# Mutations in a minibinder against an AraC family transcriptional regulator

The target was an AraC family transcriptional regulator from Actinomycetota.

Target sequence: MPDPSAGTGRRVDPVDRAHLTSAARPSPPIHRYAPSAVLADLVARYWIPVWSLTAPTTQSTLQYPVCLIVVSDSYARFYGVARGLSRVTLDGDGWAVGVLFRPAAGRLLLGRPVSELTDAHLELASLPSIDGAALAARVTASMTPDPAAPASHRAAIAAYEDVLGALLPVDGPGLLINRVIDWLTEHPAVTRVSEVAEAFAMTERSLQRLVVDRVGLTPKWLIQRRRLHDAVTRLKAGAASLSDLAAELGYADQAHFTKDFRAVTGLTPGQYLAEQ

Starting binder sequence: RRRRFSSWYSFGYGFGGMSPEEMRQYFADNFIVNFGMTQEDFNRLYAFVASLGLLDLLEDFLDYALARLEEGRKYTAEDMMNSFRRFLRERRQ

In silico complex, binder last:
């Protein structure tokens, strides 16, 4: 069932937006940490939100097209890539320690194509590749004394680092999808699947197999997702006009941009701007 | 291959890239947690790099410094500014 509040606009996301103070309102901090160099091909970032809320707050977010692990005070999960917005309701006092993976990692953790988990999650304990129950217990023990303390964060990250090291080395297709995604990020003018395939001397069919296997989306969705993340970044920076933004992002016109933006976010770009 | 900030990987969970304030907090968290710096020492380091107009290099410098981390050591602002100067010298070579 559609959420009746889906069109009300952007909400404060304590997980991501605690450090996002551009709207001049205080937010709880989201602590973000680099992985060790050894894990750089598997892990993009650790993130640690800590919140204290007096009333339930529902957050909607556009996830990056990569898998995640989240261990929180109430659950431990491995997430596939979501096609649309993810919604979470936060309340009271809580914390999470999350891993934003590189594209290479999901297949290694899941042991099968990431497309089998699109829009879904598993209990962390059910992953075949790591002892997820033991990991969740270590992270929880690390965070329990004081979830805001730097020493707690260091210990929680060490728990992840110890376990994720067992997935090394990254396989050839994993390194390739990392390169494809990095290249696409670095070339924002690219809007066609054929351009990506040509850049990597691949057929469109083999590119599709790679992206579906490792990301769980099609290459077309991947390009669209990058463009929408670019759009959000530019809207936050004060883009001059929606028609100019649409053209810069490679859309035929503003109407096509608005349709794609709404299909994924549930908001028009104007609704998003009104709620900043 | 050098790690780069991008709109996809600039923050953990959510929309868009990090603001300048969020980037500052990211560096504060990493230098404090990994190098045992005080907030005051980090503020001094940050101001130093900003005065040189080289904040763009802080992510590369963090990677450089992490690779050379002495476990258990606490680093002062002076230690890290000297490390930054070494980083710049090596980068030119």
């Amino acid at each position: 069932m559609p959420d009746p509040s889906a069109g009300t606009g952007r909400r404060v996301d304590p997980v991501d937006r605690a450090h996002l103070t551009s709207a001049a309102r205080p937010s709880p901090p989201i602590h973000r940490y680099a992985p060790s160099a050894v894990l750089a091909d598997l892990v993009a970032r650790y993130w640690i939100p800590v919140w204290s809320l007096t009333a339930p707050t529902t957050q909607s977010t556009l996830q990056y097209p990569v898998c995640l692990i989240v261990v929180s005070d109430s659950y431990a999960r491995f997430y596939g890539v979501a096609r649309g917005l993810s919604r979470v309701t936060l309340d009271g006092d809580g914390w999470a320690v999350g891993v934003l993976f590189r594209p290479a990692a999901g297949r290694l953790l899941l042991g099968r194509p990431v497309s089998e988990l699109t829009d879904a999650h598993l209990e962390l304990a059910s992953l075949p590749s790591i002892d997820g129950a033991a990991l969740a217990a270590r992270v929880t023990a690390s965070m329990t004394p004081d979830p805001a303390a730097p020493a707690s964060h260091r210990a929680a990250i060490a728990a992840y680092e110890d376990v994720l090291g067992a997935l090394l080395p990254v396989d050839g297709p994993g390194l390739l999808i990392n390169r494809v995604i990095d290249w696409l990020t670095e070339h924002p003018a690219v809007t066609r699947v054929s351009e990506v395939a040509e850049a990597f001397a691949m057929t469109e069919r083999s590119l599709q197999r790679l992206v579906v296997d490792r990301v769980g989306l099609t290459p077309k969705w991947l390009i669209q997702r990058r463009r929408l993340h670019d759009a959000v970044t530019r809207l936050k920076a004060g883009a001059a006009s929606l028609s100019d933004l649409a053209a810069e992002l490679g859309y035929a016109d503003q109407a096509h941009f608005t349709k794609d933006f709404r299909a994924v976010t549930g908001l028009t770009p104007g609704q998003y701007l009104a709620e900043q | 291959r050098r790690r780069r900030f991008s709109s996809w990987y600039s923050f953990g969970y959510g929309f868009g890239g990090m603001s300048p304030e969020e980037m500052r907090q990211y560096f504060a968290d990493n230098f404090i947690v990994n190098f045992g710096m005080t907030q005051e020492d980090f503020n001094r380091l940050y101001a130093f790099v900003a005065s040189l107009g080289l904040l763009d290099l802080l992510e590369d410098f963090l990677d450089y410094a992490l690779a050379r981390l002495e476990e258990g050591r606490k680093y002062t602002a002076e230690d890290m500014m000297n490390s930054f100067r070494r980083f710049l010298r090596e980068r030119r070579q």

All structures and binding outcomes were predicted by computer, not measured.

## 1. W8F and Y13S

Binder loop residue W8 lay against target Y64, P65, I181, L184, L222, R226 and H229, while Y13 contacted target D16, W47 and L68. The mutant's predicted binding was about equal to that of the parent sequence, which was retained. F8 covered less of the same patch, and S13 only grazed target T61, suggesting that neither original side chain was essential.

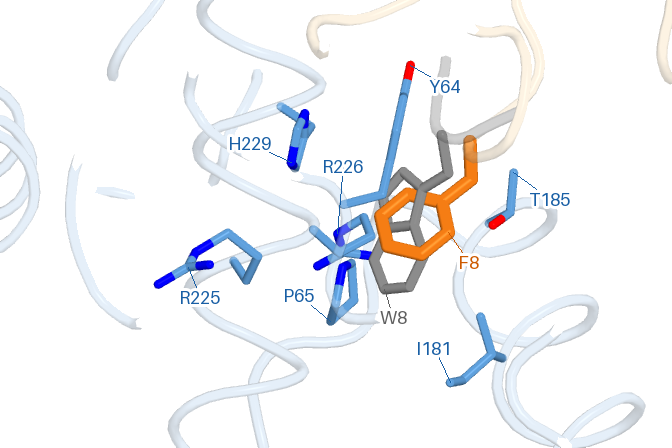
W8F beside target Y64, P65, I181 and H229, with the old side chain gray, the new one orange and target residues blue. The close-ups each come from a single predicted structure, whose polar contacts are dashed; the text counts only contacts that most of the models share.

## 2. M18L and G36E

In the binder's loops, M18 rested on target R32, and G36 had no stable contact. The predicted consequence was a gain in binding, and this mutant became the parent sequence. In a shifted pose, L18 still met target R32, and E36 reached target R154. An acidic side chain beside arginine may have helped, although neither mutation was tested alone.

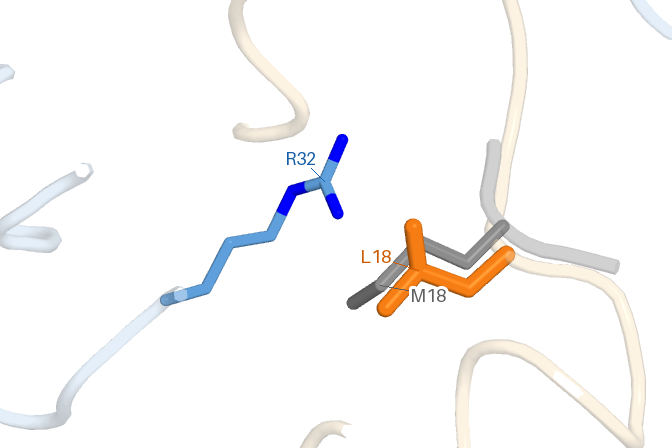
M18L beside target R32.

## 3. F11V and Y26I

Binder F11 had no lasting partner, whereas Y26, in helix 1, lay against target R32, Y33 and R45 and hydrogen-bonded to the last. Predicted affinity fell, and the mutant was discarded. V11 reached target Y64 and L100, but I26 kept only target R32. A shorter, branched side chain probably could not replace the tyrosine's broad ring.

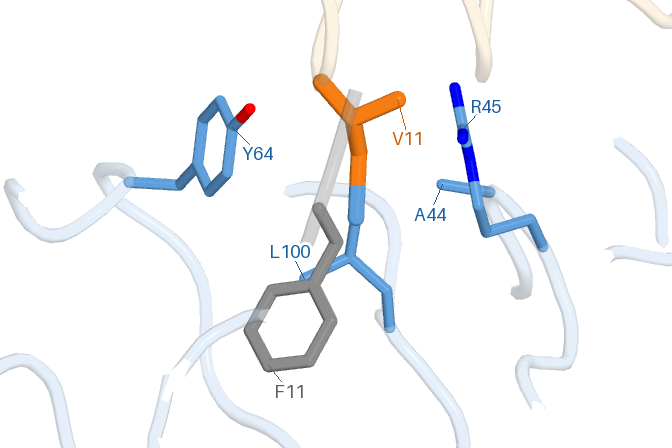
F11V near target Y64 and L100, with the old binder overlaid on the new pose.

## 4. Y13W and F15E

Neither binder loop residue engaged the target consistently in the parent sequence. The mutations were estimated to leave binding about the same and were not kept. W13 brushed target W47, while E15 and E36 formed salt bridges with target K236 and R154, respectively. Such charge pairs may add little when exposed to water.

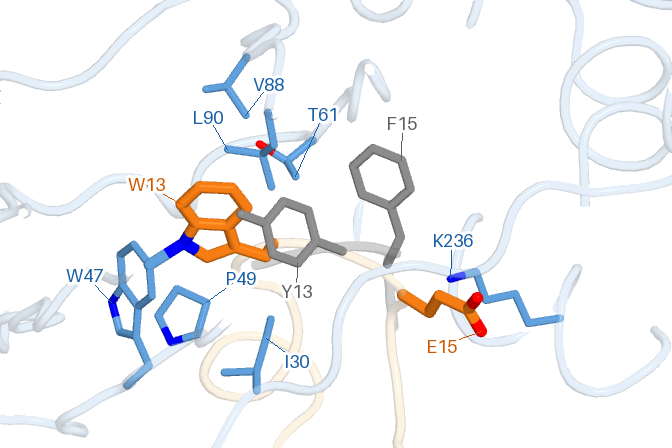
Y13W and F15E with target residues including W47 and K236.

## 5. M81R, N82D and S83A

These residues in binder helix 4 had no stable target contacts. Modelled binding roughly matched that of the parent sequence, which stayed in place. The replacements also found no partners, consistent with this stretch lying outside the interface.

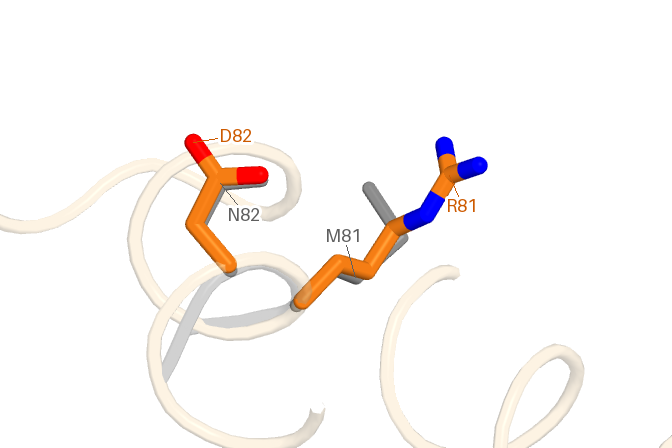
M81R and N82D, with no target residue close enough to show.

## 6. N34Y and L66I

Binder N34, in helix 1, lacked a steady partner, and L66, in helix 3, grazed target A34. Complex formation was predicted to improve, and both mutations were carried forward. Y34 hydrogen-bonded to the backbone of target A34, while I66 only skimmed target A34 and S36. Tyrosine's longer reach was a plausible cause, though its effect was not isolated.

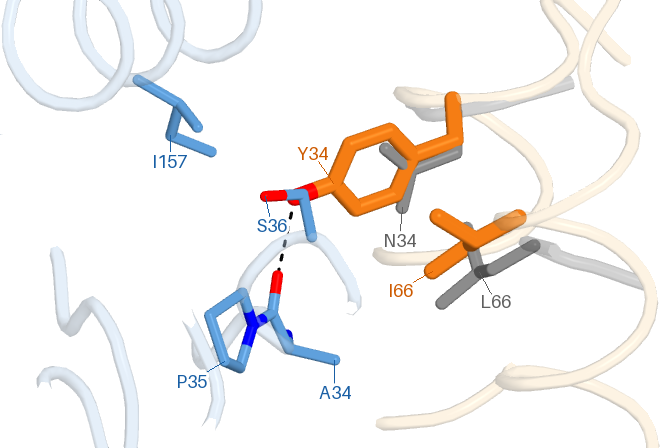
N34Y and L66I near target A34, P35, S36 and I157.

## 7. R3Y and Y9F

Binder loop residues R3 and Y9 rested on target E186 and P103, respectively. Expected affinity was neither gained nor lost, so the parent sequence stood. Y3 lightly touched target A40, and F9 moved to target Y64. The loop appeared to exchange contacts of similar value.

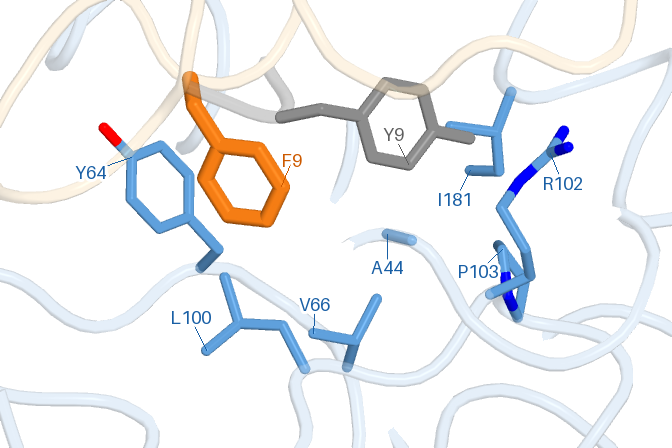
Y9F among target Y64, L100, P103 and I181.

## 8. F15W and G17E

In the same binder loop, F15 had no regular contact, and G17 just reached target T233. The model estimated no real change in binding, and the mutations were dropped. W15 remained unengaged and E17 still only grazed target T233, so the added bulk and charge apparently went unused.

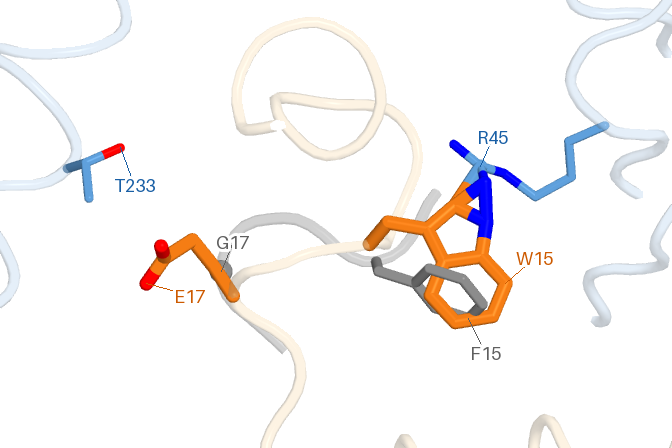
F15W and G17E with target R45 and T233.

## 9. D29L and N30W

In binder helix 1, D29 hydrogen-bonded to target H31, N30 bonded to the backbone of target R32 and A34, and both lay against target Y33. Predicted binding was far worse than that of the parent sequence, and the mutant was rejected. No reliable pose emerged, leaving its contacts unknown. The larger, hydrophobic replacements probably could not reproduce the hydrogen bonds along this target strand.

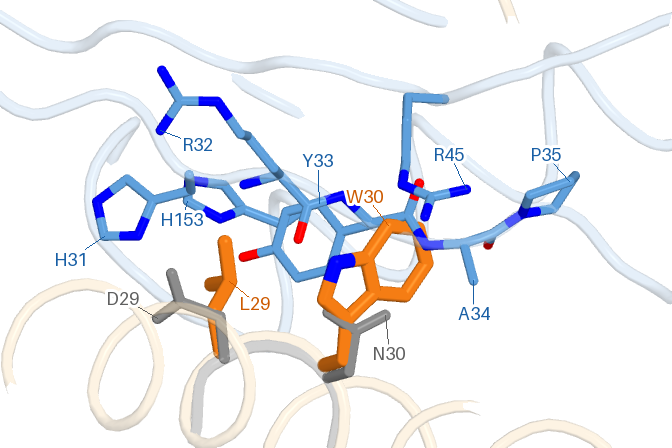
D29L and N30W overlaid on the parent pose, beside target H31, R32, Y33 and A34.

## 10. W8F and D29N

Binder W8 contacted target P65, I181, L222 and R226, while D29 hydrogen-bonded to target H31. The computed result was weaker binding, and neither mutation was kept. F8 had no stable contact, and N29 stayed against target H31 and Y33 without the hydrogen bond. The earlier tolerance of W8F hinted that losing the carboxylate mattered more, although that mutant had a different background.

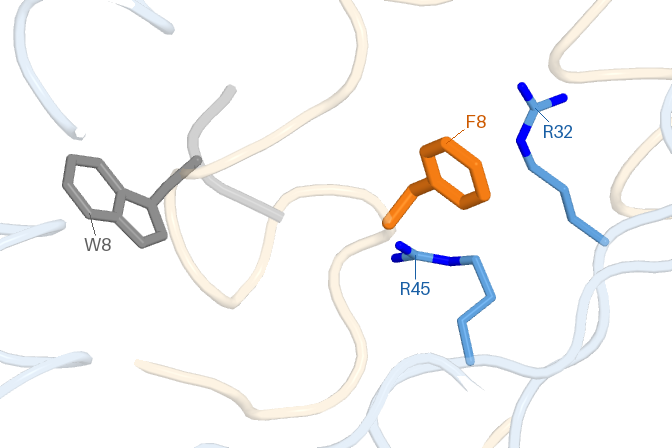
W8F with target R32 and R45, with the old binder overlaid on the new pose.

## 11. Y26W and I66V

Binder Y26 lay against target R32 and R45, and I66 skimmed target A34 and S36. Predicted affinity dropped sharply, and the parent sequence was retained. The binder adopted a different pose, with W26 against target R32, A34 and R45 and V66 unengaged. The larger ring may have displaced helix 1, but I66V could also have contributed.

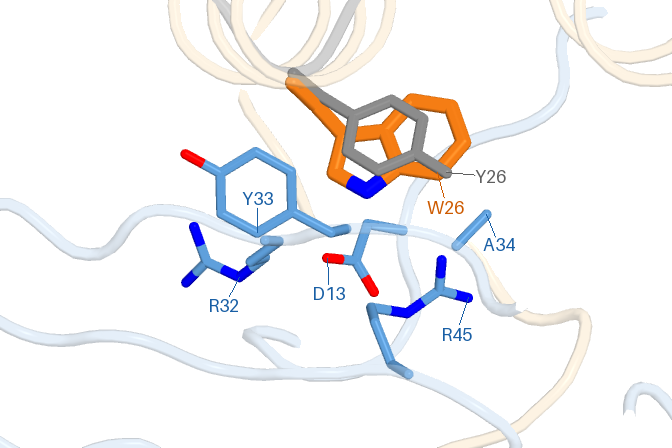
Y26W beside target R32, Y33, A34 and R45.

## 12. Y9L and F11W

Binder loop residue Y9 touched target P103, and F11 touched target Y64 and H229. Binding was estimated to be essentially unchanged, and the mutant was set aside. L9 met target R45, and W11 spread across target Y64, P65, I181, T185 and R226. The contacts did not explain why this broader packing brought no benefit.

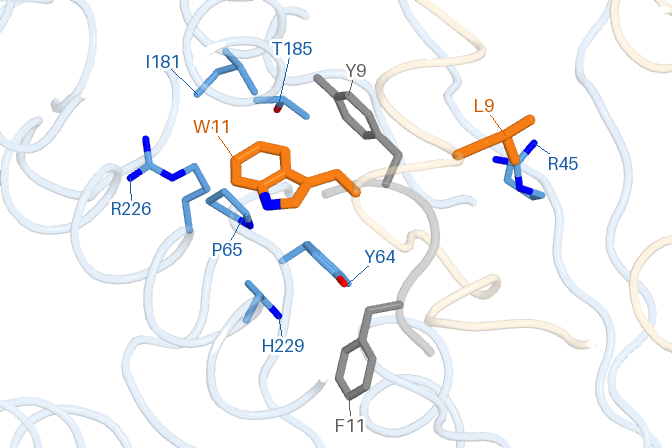
Y9L and F11W near target R45, Y64 and I181, with the old binder overlaid on the new pose.

## 13. F11M and Y13M

Binder F11 rested on target Y64 and H229, and Y13 on target W47 and L100. Predicted binding was comparable to that of the parent sequence, which was kept. M11 preserved both packing partners but lost a backbone hydrogen bond to target Y64, while M13 kept target W47. Aromatic rings seemed dispensable at both positions.

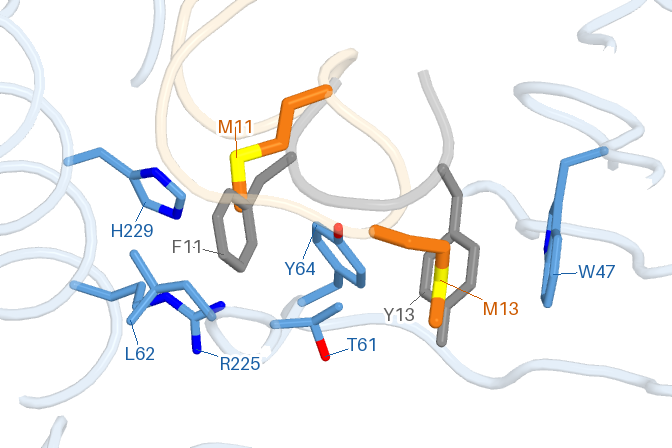
F11M and Y13M near target W47, Y64 and H229, with the old binder overlaid on the new pose.

## 14. F11M and E59R

Binder F11 contacted target Y64 and H229, and E59, in helix 3, formed a salt bridge with target R45. The mutations made no clear difference to modelled binding and were not adopted. Neither new residue held a target contact. The salt bridge was perhaps dispensable, or was offset as binder Y9 reached target T185 and L18 regained target R32.

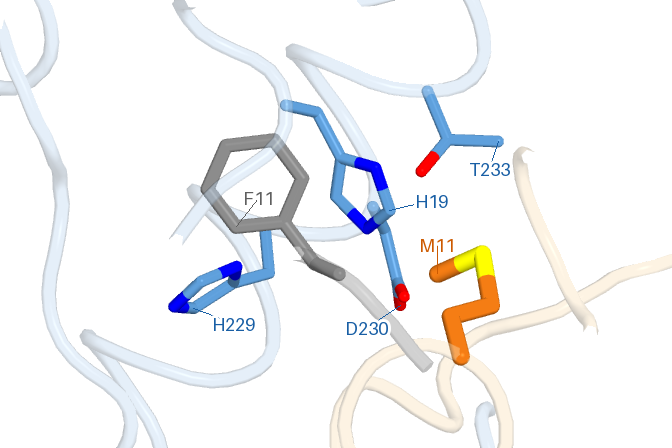
F11M with target H229, D230 and T233, with the old binder overlaid on the new pose.

## 15. Y13T, I66L and M81R

Binder Y13 lay against target W47 and L100, I66 grazed target A34 and S36, and M81 had no stable partner. Predicted affinity rose, and this mutant, which restored the original L66, became the parent sequence. T13 and R81 were unengaged, and L66 only brushed target A34. However, the pose shifted, and binder Y34 now also rested on target Y33 and I157. The benefit may therefore have been indirect, and it could not be assigned to one mutation.

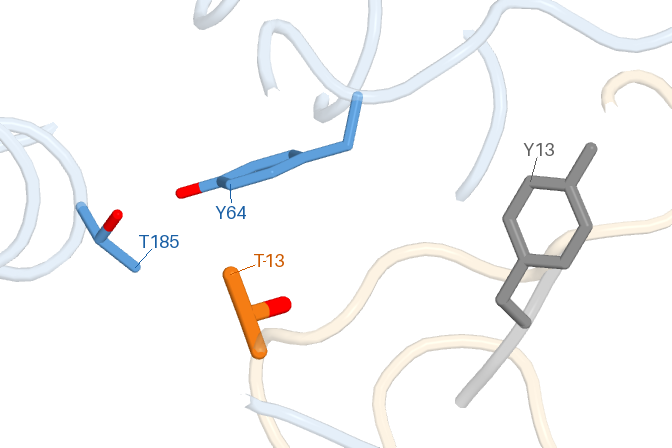
Y13T with target Y64 and T185, with the old binder overlaid on the new pose.

## 16. N30S and E36D

Binder N30 hydrogen-bonded to the backbone of target R32 and A34, and E36 lay against target R154. The model estimated diminished binding, and the mutant was discarded. S30 bonded only to target A34, D36 lost contact, and binder I32 and Y34 lost their packing. Both replacements were probably too short to preserve the original contacts.

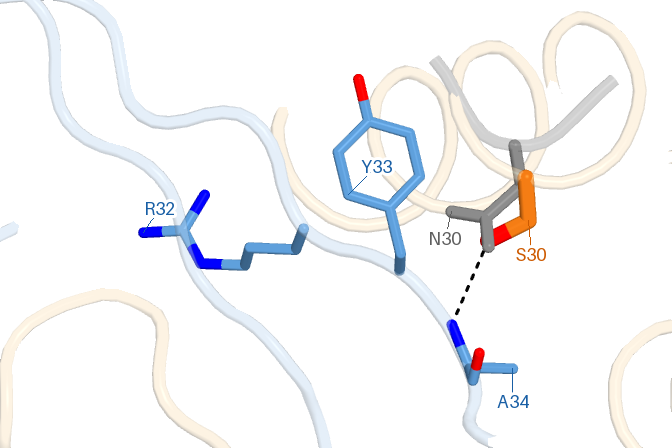
N30S beside target R32, Y33 and A34.

## The resulting design and the target's preferences

Mutant 15 was the best design, with far better predicted binding than the start. It carried Y13T, M18L, N34Y, G36E and M81R.

Final binder sequence: RRRRFSSWYSFGTGFGGLSPEEMRQYFADNFIVYFEMTQEDFNRLYAFVASLGLLDLLEDFLDYALARLEEGRKYTAEDMRNSFRRFLRERRQ

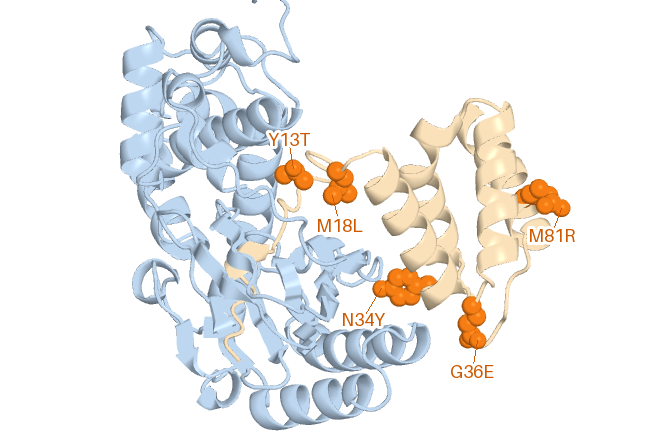
The final complex, with the target pale blue, the binder pale orange and side chains that differ from the start as orange spheres.

The predictions favored an interface carried by binder helix 1, set against target H31 to A34, R45 and the helix spanning P150 to I157. On the binder, they preferred tyrosine at 26 against target R32 and R45, aspartate at 29 to bond with target H31, and asparagine at 30 to bond with the target backbone. Hydrophobic binder residues I32 and V33 covered the target helix, although neither was varied. Tyrosine at 34, offering both packing and a hydrogen bond, and glutamate at 36, long enough to reach target R154, each accompanied a predicted gain.

Extra packing or charge pairs in binder loop positions 3 to 17 brought no clear predicted benefit. Every mutant with weaker predicted binding altered binder position 26, 29 or 30, always alongside a second mutation. Within that limit, the predictions favored avoiding isoleucine or tryptophan at 26, loss of the carboxylate at 29, and shorter or bulkier side chains at 30.